The binder covers a surface where several helices of the target meet the edge of a sheet and the extended stretch at the start of the chain. The target is a putative RNA-binding Zn ribbon-like protein from Pseudonocardia, or possibly one domain of it, and the binder is a 118-residue nanobody.

Target sequence: MPLPAWVAPDETKPAPMPLLLVQAFVNTFEADSDTDLLREPDSARHWLTAAGLADAATVLGYEELRVAREVRESVRAVLAANAGGPPPGAAVLAPLRAAARASTPLFEIDPIGRVHIEPSPRSGSEIAWTGLLIVIRDAQADGTWQRLKACENHECGWAFYDRSHGRRGRWCEMSGCGNRVKNRNLRARRRA

Starting nanobody: EVQLVESGGGLVQPGGSLRLSCAASDYISRFNYVGWYRQAPGKGREFVAAIMVRFFTSYADSVKGRFTISRDNSKNTVYLQMNSLRAEDTAVYYCAAQDKKKPDEDYWGQGTQVTVSS

Predicted starting complex, target first:
Amino acid sequence: MPLPAWVAPDETKPAPMPLLLVQAFVNTFEADSDTDLLREPDSARHWLTAAGLADAATVLGYEELRVAREVRESVRAVLAANAGGPPPGAAVLAPLRAAARASTPLFEIDPIGRVHIEPSPRSGSEIAWTGLLIVIRDAQADGTWQRLKACENHECGWAFYDRSHGRRGRWCEMSGCGNRVKNRNLRARRRA
Amino acid sequence: EVQLVESGGGLVQPGGSLRLSCAASDYISRFNYVGWYRQAPGKGREFVAAIMVRFFTSYADSVKGRFTISRDNSKNTVYLQMNSLRAEDTAVYYCAAQDKKKPDEDYWGQGTQVTVSS
């Protein structure tokens, strides 16, 4: 399947759906080019809407985008811990915890009696944090979360999905990091 | 074994509407991702619309505001409502899905033809 347009065009280590959404959200910032799709209202609305995290009713002023970038960086820090980095501290997690406290999950029962967690119907004014957190929670439950990582190069932090045996991948394949990774041959080297 | 069957294609005038259906052989909640793709003659398959985990929807820029993806769990069916159709929407439309159990494997339907012509 072709990757959605909201995925970075140079993505080489995509997570499976729907976890790819979380990966792409973190990768709205690219350190190598100093590009941040969540910096300006027009680019942010385009990306968030394309990814389904916003709609026409969603308020996306300067303050909402600052909060969105803070939540993104909380998630990046958790992904860095998945790569073997230190656990994020309370200050780093605070934006993500605030989004969780504002979230409105509910249970849905499908026609054969299976229980699903879904967001409450939206009033439409906020970024879809509830849905994003449900994706994260489901990935934690099915074991795929531990494979989603942020690059151990602190100047990079690119999110990637580790498909290696033993879940030992540490580095992304971004242009700058890719050169260091290519020089050490990490991608071809550690698949066992 | 998962099977996806598309229907609802046909010939329509510009400005007209069609509703495509994708029927799954299993429960639709089994899939983490159900999407519509299209392929015009001589071109590659392009993304049209998707529904993820039953509540995230995404659309290509070229169809946003005109097309709506939805699902009906009781019929194990995903729909693509296509309004304000244009000649450039002419293509074979494919349903695709990603299985929760095998998330790296793609499932495709056979396709249904949509022709927008005066």

Residues are numbered sequentially along each chain, without an antibody numbering scheme. All structures and effects on binding described here are computed, not measured. Each candidate is built on the best design so far, the incumbent, and compared with it.

## Histidine at 33

The first candidate has histidine in place of Tyr33, a CDR1 residue that lies against the target's Met1 and Met17. It scores below the incumbent. Histidine still touches both methionines, and the binder's Met52 now reaches Met17 too. The contacts alone do not explain the loss, though a smaller, more polar ring may cover these greasy side chains less well.

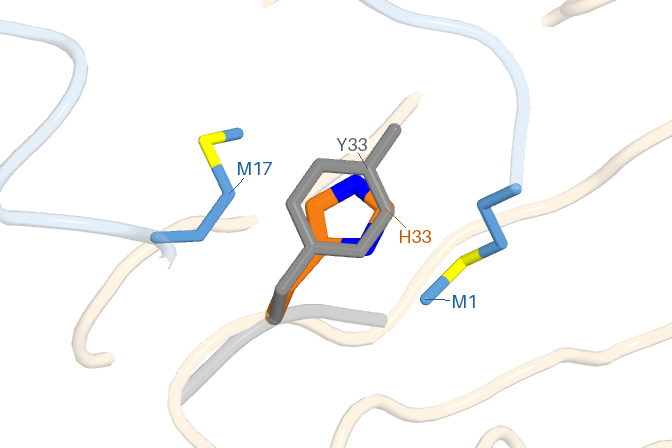
Histidine (orange) in place of Tyr33 (gray), with the target's Met1 and Met17 (blue). The close-ups each come from a single predicted structure, whose polar contacts are dashed; the text counts only contacts that most of the models share.

## Glutamate at 56

Next comes glutamate in place of Phe56 in CDR2, whose ring sits among the target's Leu21, Gly52, Leu53, Gly131, Leu132 and Val135. The modelled interface deteriorates sharply. No reliable binding arrangement emerges, probably because burying a charge among leucines and valine costs it its water and offers no partner in return.

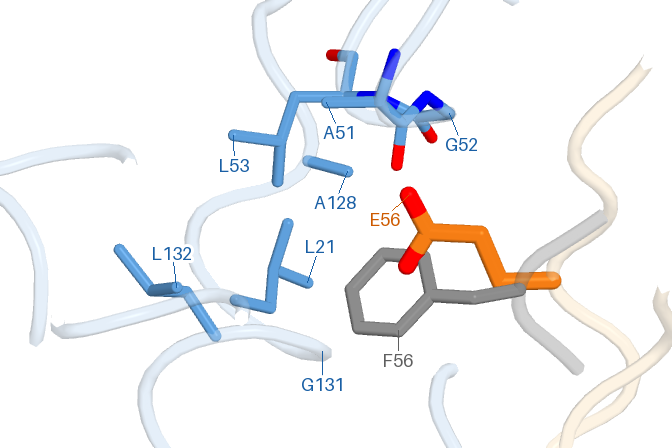
Glutamate in place of Phe56, overlaid on the incumbent's pose near the target's Leu21, Gly52, Gly131 and Leu132.

## Phenylalanine at 27

Here the change is phenylalanine in place of Tyr27, which rests on the target's Ile112 and Arg114 from CDR1. The candidate scores about level with the incumbent, and tyrosine stays. The new ring keeps Ile112 and trades Arg114 for Pro111, suggesting that the hydroxyl contributes little.

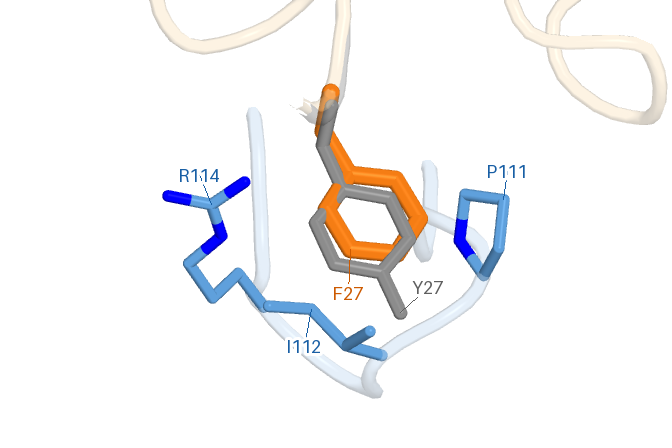
Phenylalanine in place of Tyr27, with the target's Pro111, Ile112 and Arg114.

## Glycine at 54

This candidate puts glycine in place of Arg54. The CDR2 arginine lies along a target strand, hydrogen bonding to His116 and the backbone of Ile117 and forming a salt bridge with Glu118. In silico, the candidate underperforms badly. Its position on the target is uncertain. Glycine removes the side chain that makes those polar links and may also loosen the loop.

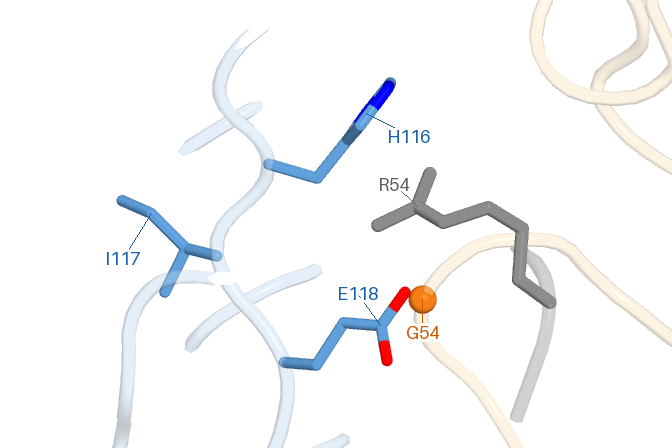
Glycine in place of Arg54, overlaid on the incumbent's pose beside the target's His116, Ile117 and Glu118.

## Glutamate at 58

Further along CDR2, glutamate goes in place of Ser58, which hydrogen bonds to the target's Trp6 and the backbone of Ala50. The result scores far below the incumbent. Glutamate still bonds to Trp6 and leans against it, but the link to Ala50 is gone. A serine hydroxyl can both donate and accept hydrogen bonds, whereas a carboxylate only accepts, and the extra bulk may be awkward too.

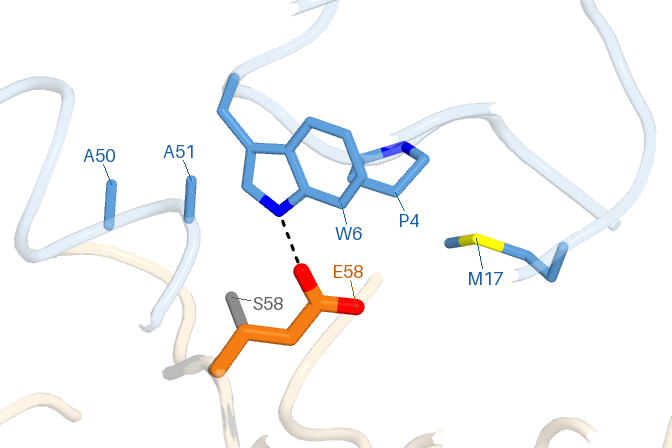
Glutamate in place of Ser58, with the target's Trp6, Ala50 and neighbours.

## Asparagine at 56

Asparagine in place of Phe56 brings a neutral amide to the hollow around the target's Leu21, Leu132 and Val135. The candidate underperforms by a wide margin in silico. It cannot be placed on the target with confidence. Since asparagine is uncharged, the likelier problem at this site is polarity in general, together with lost hydrocarbon surface.

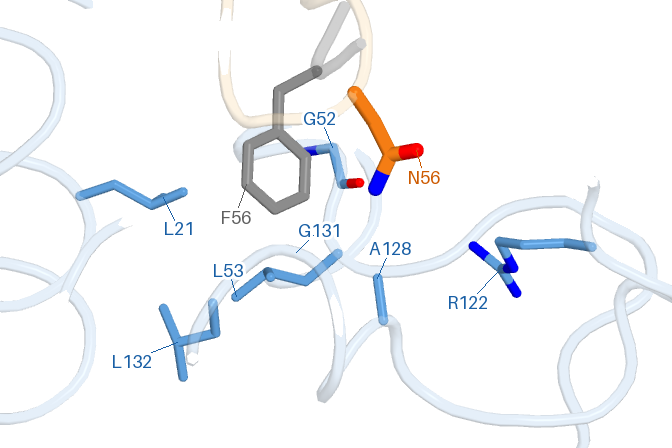
Asparagine in place of Phe56, overlaid on the incumbent's pose near the target's Leu21, Gly52, Gly131 and Leu132.

## Threonine at 33

With threonine in place of Tyr33, a short branched side chain succeeds the ring that spans the target's Met1 and Met17. The modelled interface deteriorates. Threonine reaches only Met17, and the binder's Ala96 also loses Met1. New contacts elsewhere, including the binder's Phe47 on the target's Pro4, apparently do not make up for leaving Met1 less covered.

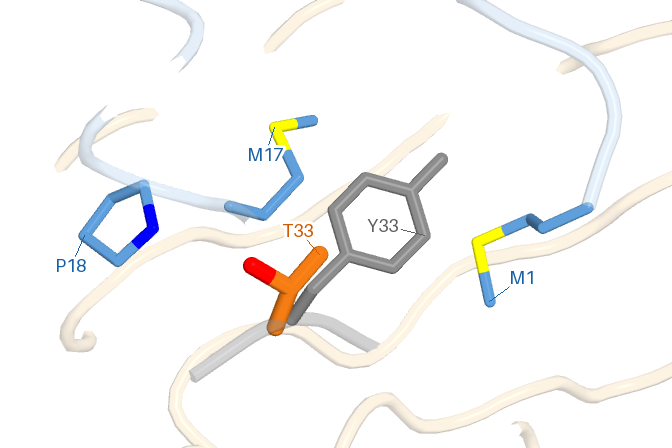
Threonine in place of Tyr33, with the target's Met1, Met17 and Pro18.

## Histidine at 54

Now histidine stands in place of Arg54, the partner of the target's His116, Ile117 and Glu118. This candidate falls far below the incumbent in score, and no dependable complex is predicted. Histidine is shorter and mostly neutral, so this result and the glycine one together suggest that arginine's reach, charge or both matter.

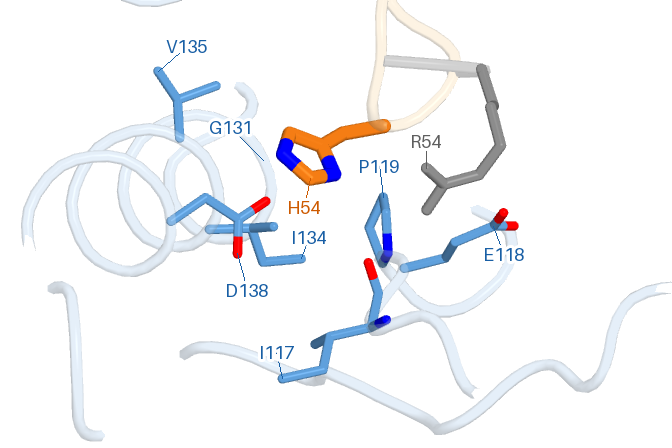
Histidine in place of Arg54, overlaid on the incumbent's pose near the target's Ile117, Glu118 and Pro119.

## Aspartate at 58

Aspartate in place of Ser58 sets a short acid where the hydroxyl bridges the target's Trp6 and Ala50 backbone. There is a steep deterioration in the modelled interface, and the binding geometry is left unresolved. Both acids fare poorly despite their different lengths, which points to the carboxylate, although even aspartate is bulkier than serine.

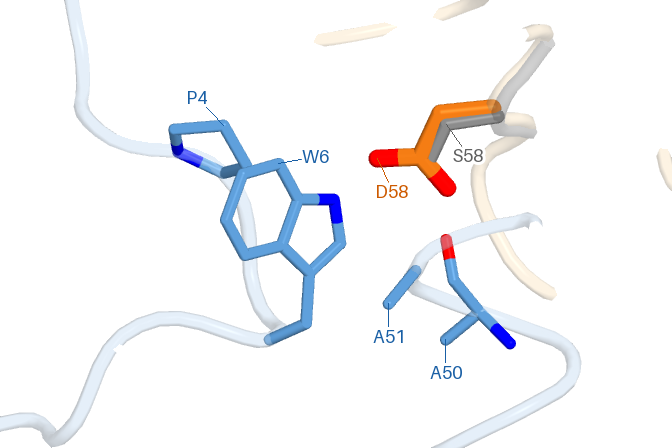
Aspartate in place of Ser58, overlaid on the incumbent's pose beside the target's Pro4, Trp6, Ala50 and Ala51.

## Leucine at 53

The next change is leucine in place of the binder's Val53, a CDR2 residue touching the target's Pro18. It outperforms the incumbent in silico and is carried forward. Leucine keeps Pro18 and extends to Val135, so its extra length probably fills hydrophobic space that valine leaves open. The binder's Met52 also gains the target's Pro18 and Phe47 gains Pro4, while Arg54 no longer rests against His116.

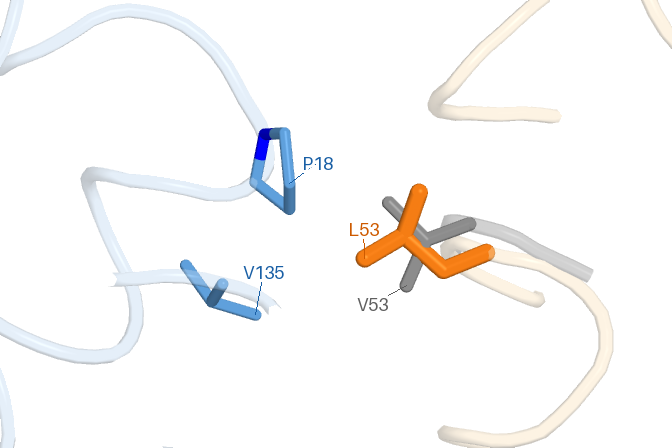
Leucine in place of Val53, with the target's Pro18 and Val135.

## Phenylalanine at 27, tyrosine at 55

This candidate combines phenylalanine in place of Tyr27, now touching the target's Ile112, with tyrosine in place of Phe55, which lies against the target's Glu118, Pro119, Gly131 and Ile134. The pair scores below the incumbent, and neither is kept. Phe27 holds on to Ile112, while Tyr55 retains only Pro119 and Gly131. The change at 27 was neutral in the starting design, so suspicion falls on the added hydroxyl at 55, though that change is never tested alone.

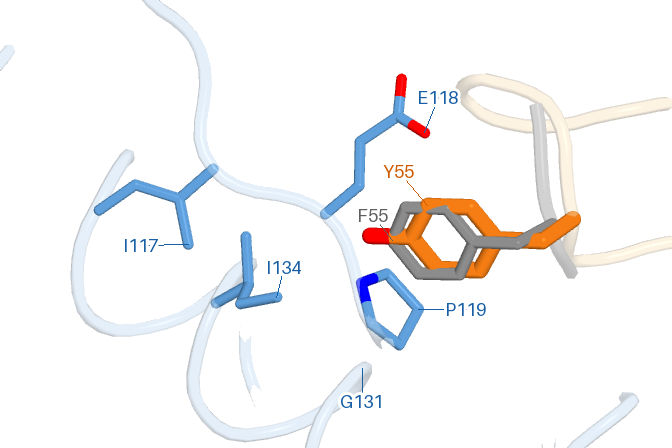
Tyrosine in place of Phe55, with the target's Glu118, Pro119, Gly131 and Ile134.

## Alanine at 33

Alanine in place of Tyr33 leaves a methyl group facing the target's Met1 and Met17. The candidate scores far below the incumbent. As with threonine, Met17 stays in contact while both this position and the binder's Ala96 lose Met1. All the replacements tried are smaller than tyrosine, so a broad ring seems to suit the methionines best.

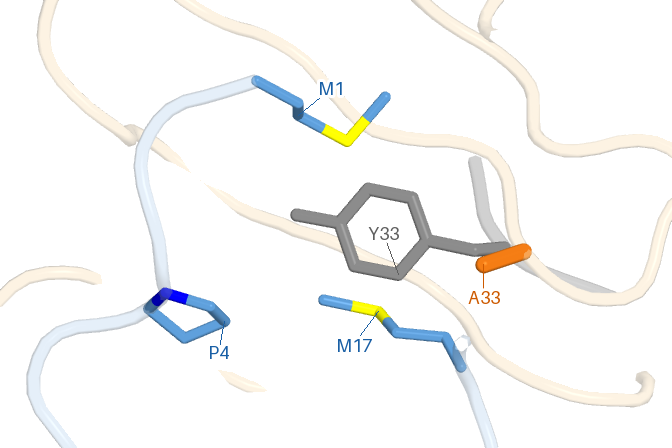
Alanine in place of Tyr33, with the target's Met1, Pro4 and Met17.

## Isoleucine at 56

Here isoleucine goes in place of Phe56, in the hollow formed by the target's Leu21, Gly52, Leu53, Gly131, Leu132 and Val135. The modelled interface improves, and this candidate becomes the incumbent. Isoleucine itself touches less, keeping Leu21, Gly52 and Gly131. However, the binder's Leu53 gains the target's Ile134, Arg54 returns to His116, and Asn73 meets Pro111. A compact hydrophobic side chain may let the surrounding residues settle more closely.

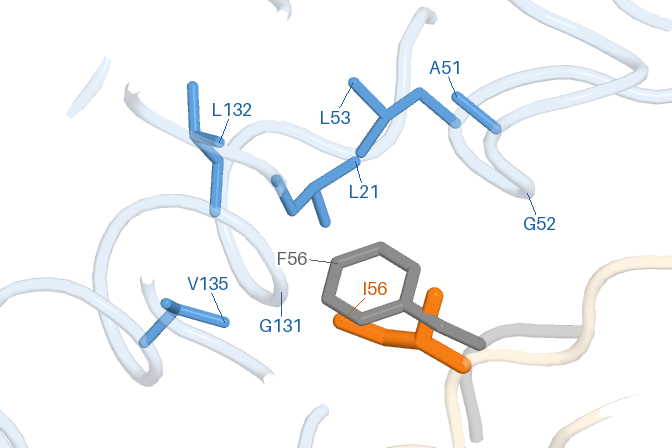
Isoleucine in place of Phe56, with the target's Leu21, Gly52, Gly131 and surrounding residues.

## Valine at 98, glutamate at 106

CDR3 receives valine in place of Gln98 and glutamate in place of Asp106. The glutamine touches the target's Met17 and hydrogen bonds to its backbone, and the aspartate does the same with Met1. Together they score above the incumbent, and both are carried forward.

Val98 gives up the hydrogen bond but touches both methionines, while Glu106 preserves the aspartate's contacts. CDR2 shifts as well: the binder's Leu53 leaves the target's Pro18 for Pro119 and Gly131, Met52 gains Leu21, and Arg54 loses its packing with His116 and its salt bridge with Glu118. Better hydrophobic cover of the methionines is a plausible reason for the gain, but neither change can be credited separately.

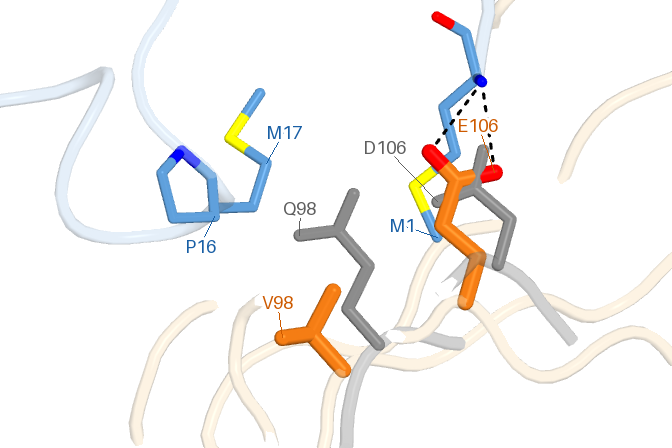
Valine in place of Gln98 and glutamate in place of Asp106, with the target's Met1, Pro16 and Met17.

## Serine at 56

Serine is tried in place of Ile56, which nestles against the target's Leu21, Gly52 and Gly131. The candidate heavily underperforms in silico. Serine forms a hydrogen bond to the backbone of Gly52 but loses the packing, and that bond appears to be poor compensation for an unfilled hydrophobic hollow.

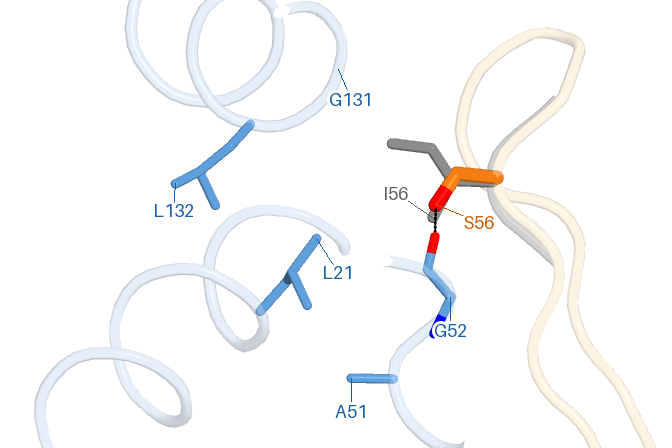
Serine in place of Ile56, with the target's Leu21, Gly52, Gly131 and neighbours.

## Proline at 56

Proline in place of Ile56 offers a different nonpolar shape to the target's Leu21, Gly52 and Gly131. The modelled interface deteriorates severely. Proline touches Gly52 and Arg122 and misses Leu21. The binder's Leu53 loses the target's Gly131 and Val135, and Ser58 loses its bond to Trp6. Proline's constrained backbone probably distorts the loop, so being nonpolar is not enough.

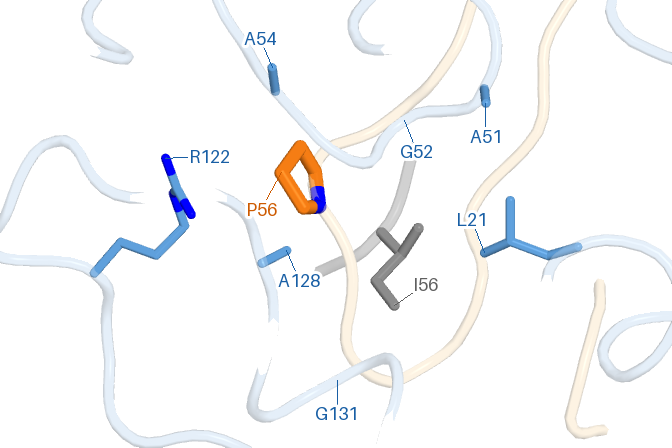
Proline in place of Ile56, with the target's Leu21, Gly52, Arg122 and Gly131.

## What the target wants

The best design overall carries Leu53, Ile56, Val98 and Glu106. It scores far above the starting nanobody, and its interface is predicted with confidence.

Final nanobody: EVQLVESGGGLVQPGGSLRLSCAASDYISRFNYVGWYRQAPGKGREFVAAIMLRFITSYADSVKGRFTISRDNSKNTVYLQMNSLRAEDTAVYYCAAVDKKKPDEEYWGQGTQVTVSS

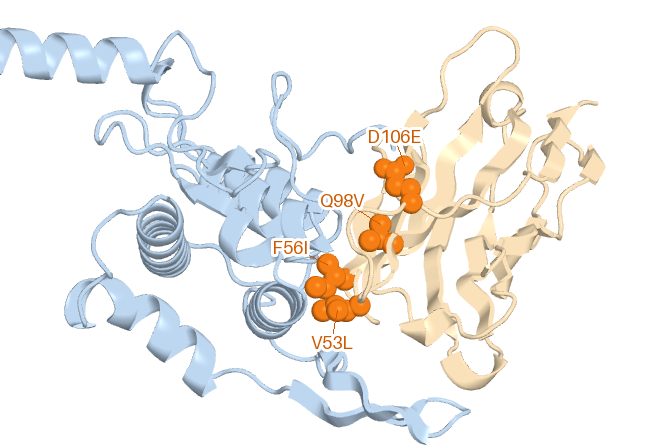
The final complex, with the target pale blue, the binder pale orange and the side chains that differ from the start as orange spheres.

The predictions favor a hydrophobic CDR2 against the target's Leu21, Gly131, Ile134 and Val135, with leucine at binder position 53, isoleucine at 56 and, less certainly, phenylalanine at 55. They also favor keeping Arg54, whose salt bridge in the final model is with the target's Glu108, and the small hydroxyl of Ser58 between the target's Trp6 and Ala50.

Around the target's Met1 and Met17, the preferred binder residues are the large aromatic Tyr33 and, as a pair, Val98 and Glu106. Position 27 accepts either tyrosine or phenylalanine. The changes predicted to harm binding, and so best avoided, are polar residues or proline at 56, acids at 58, glycine or histidine at 54, and smaller side chains at 33.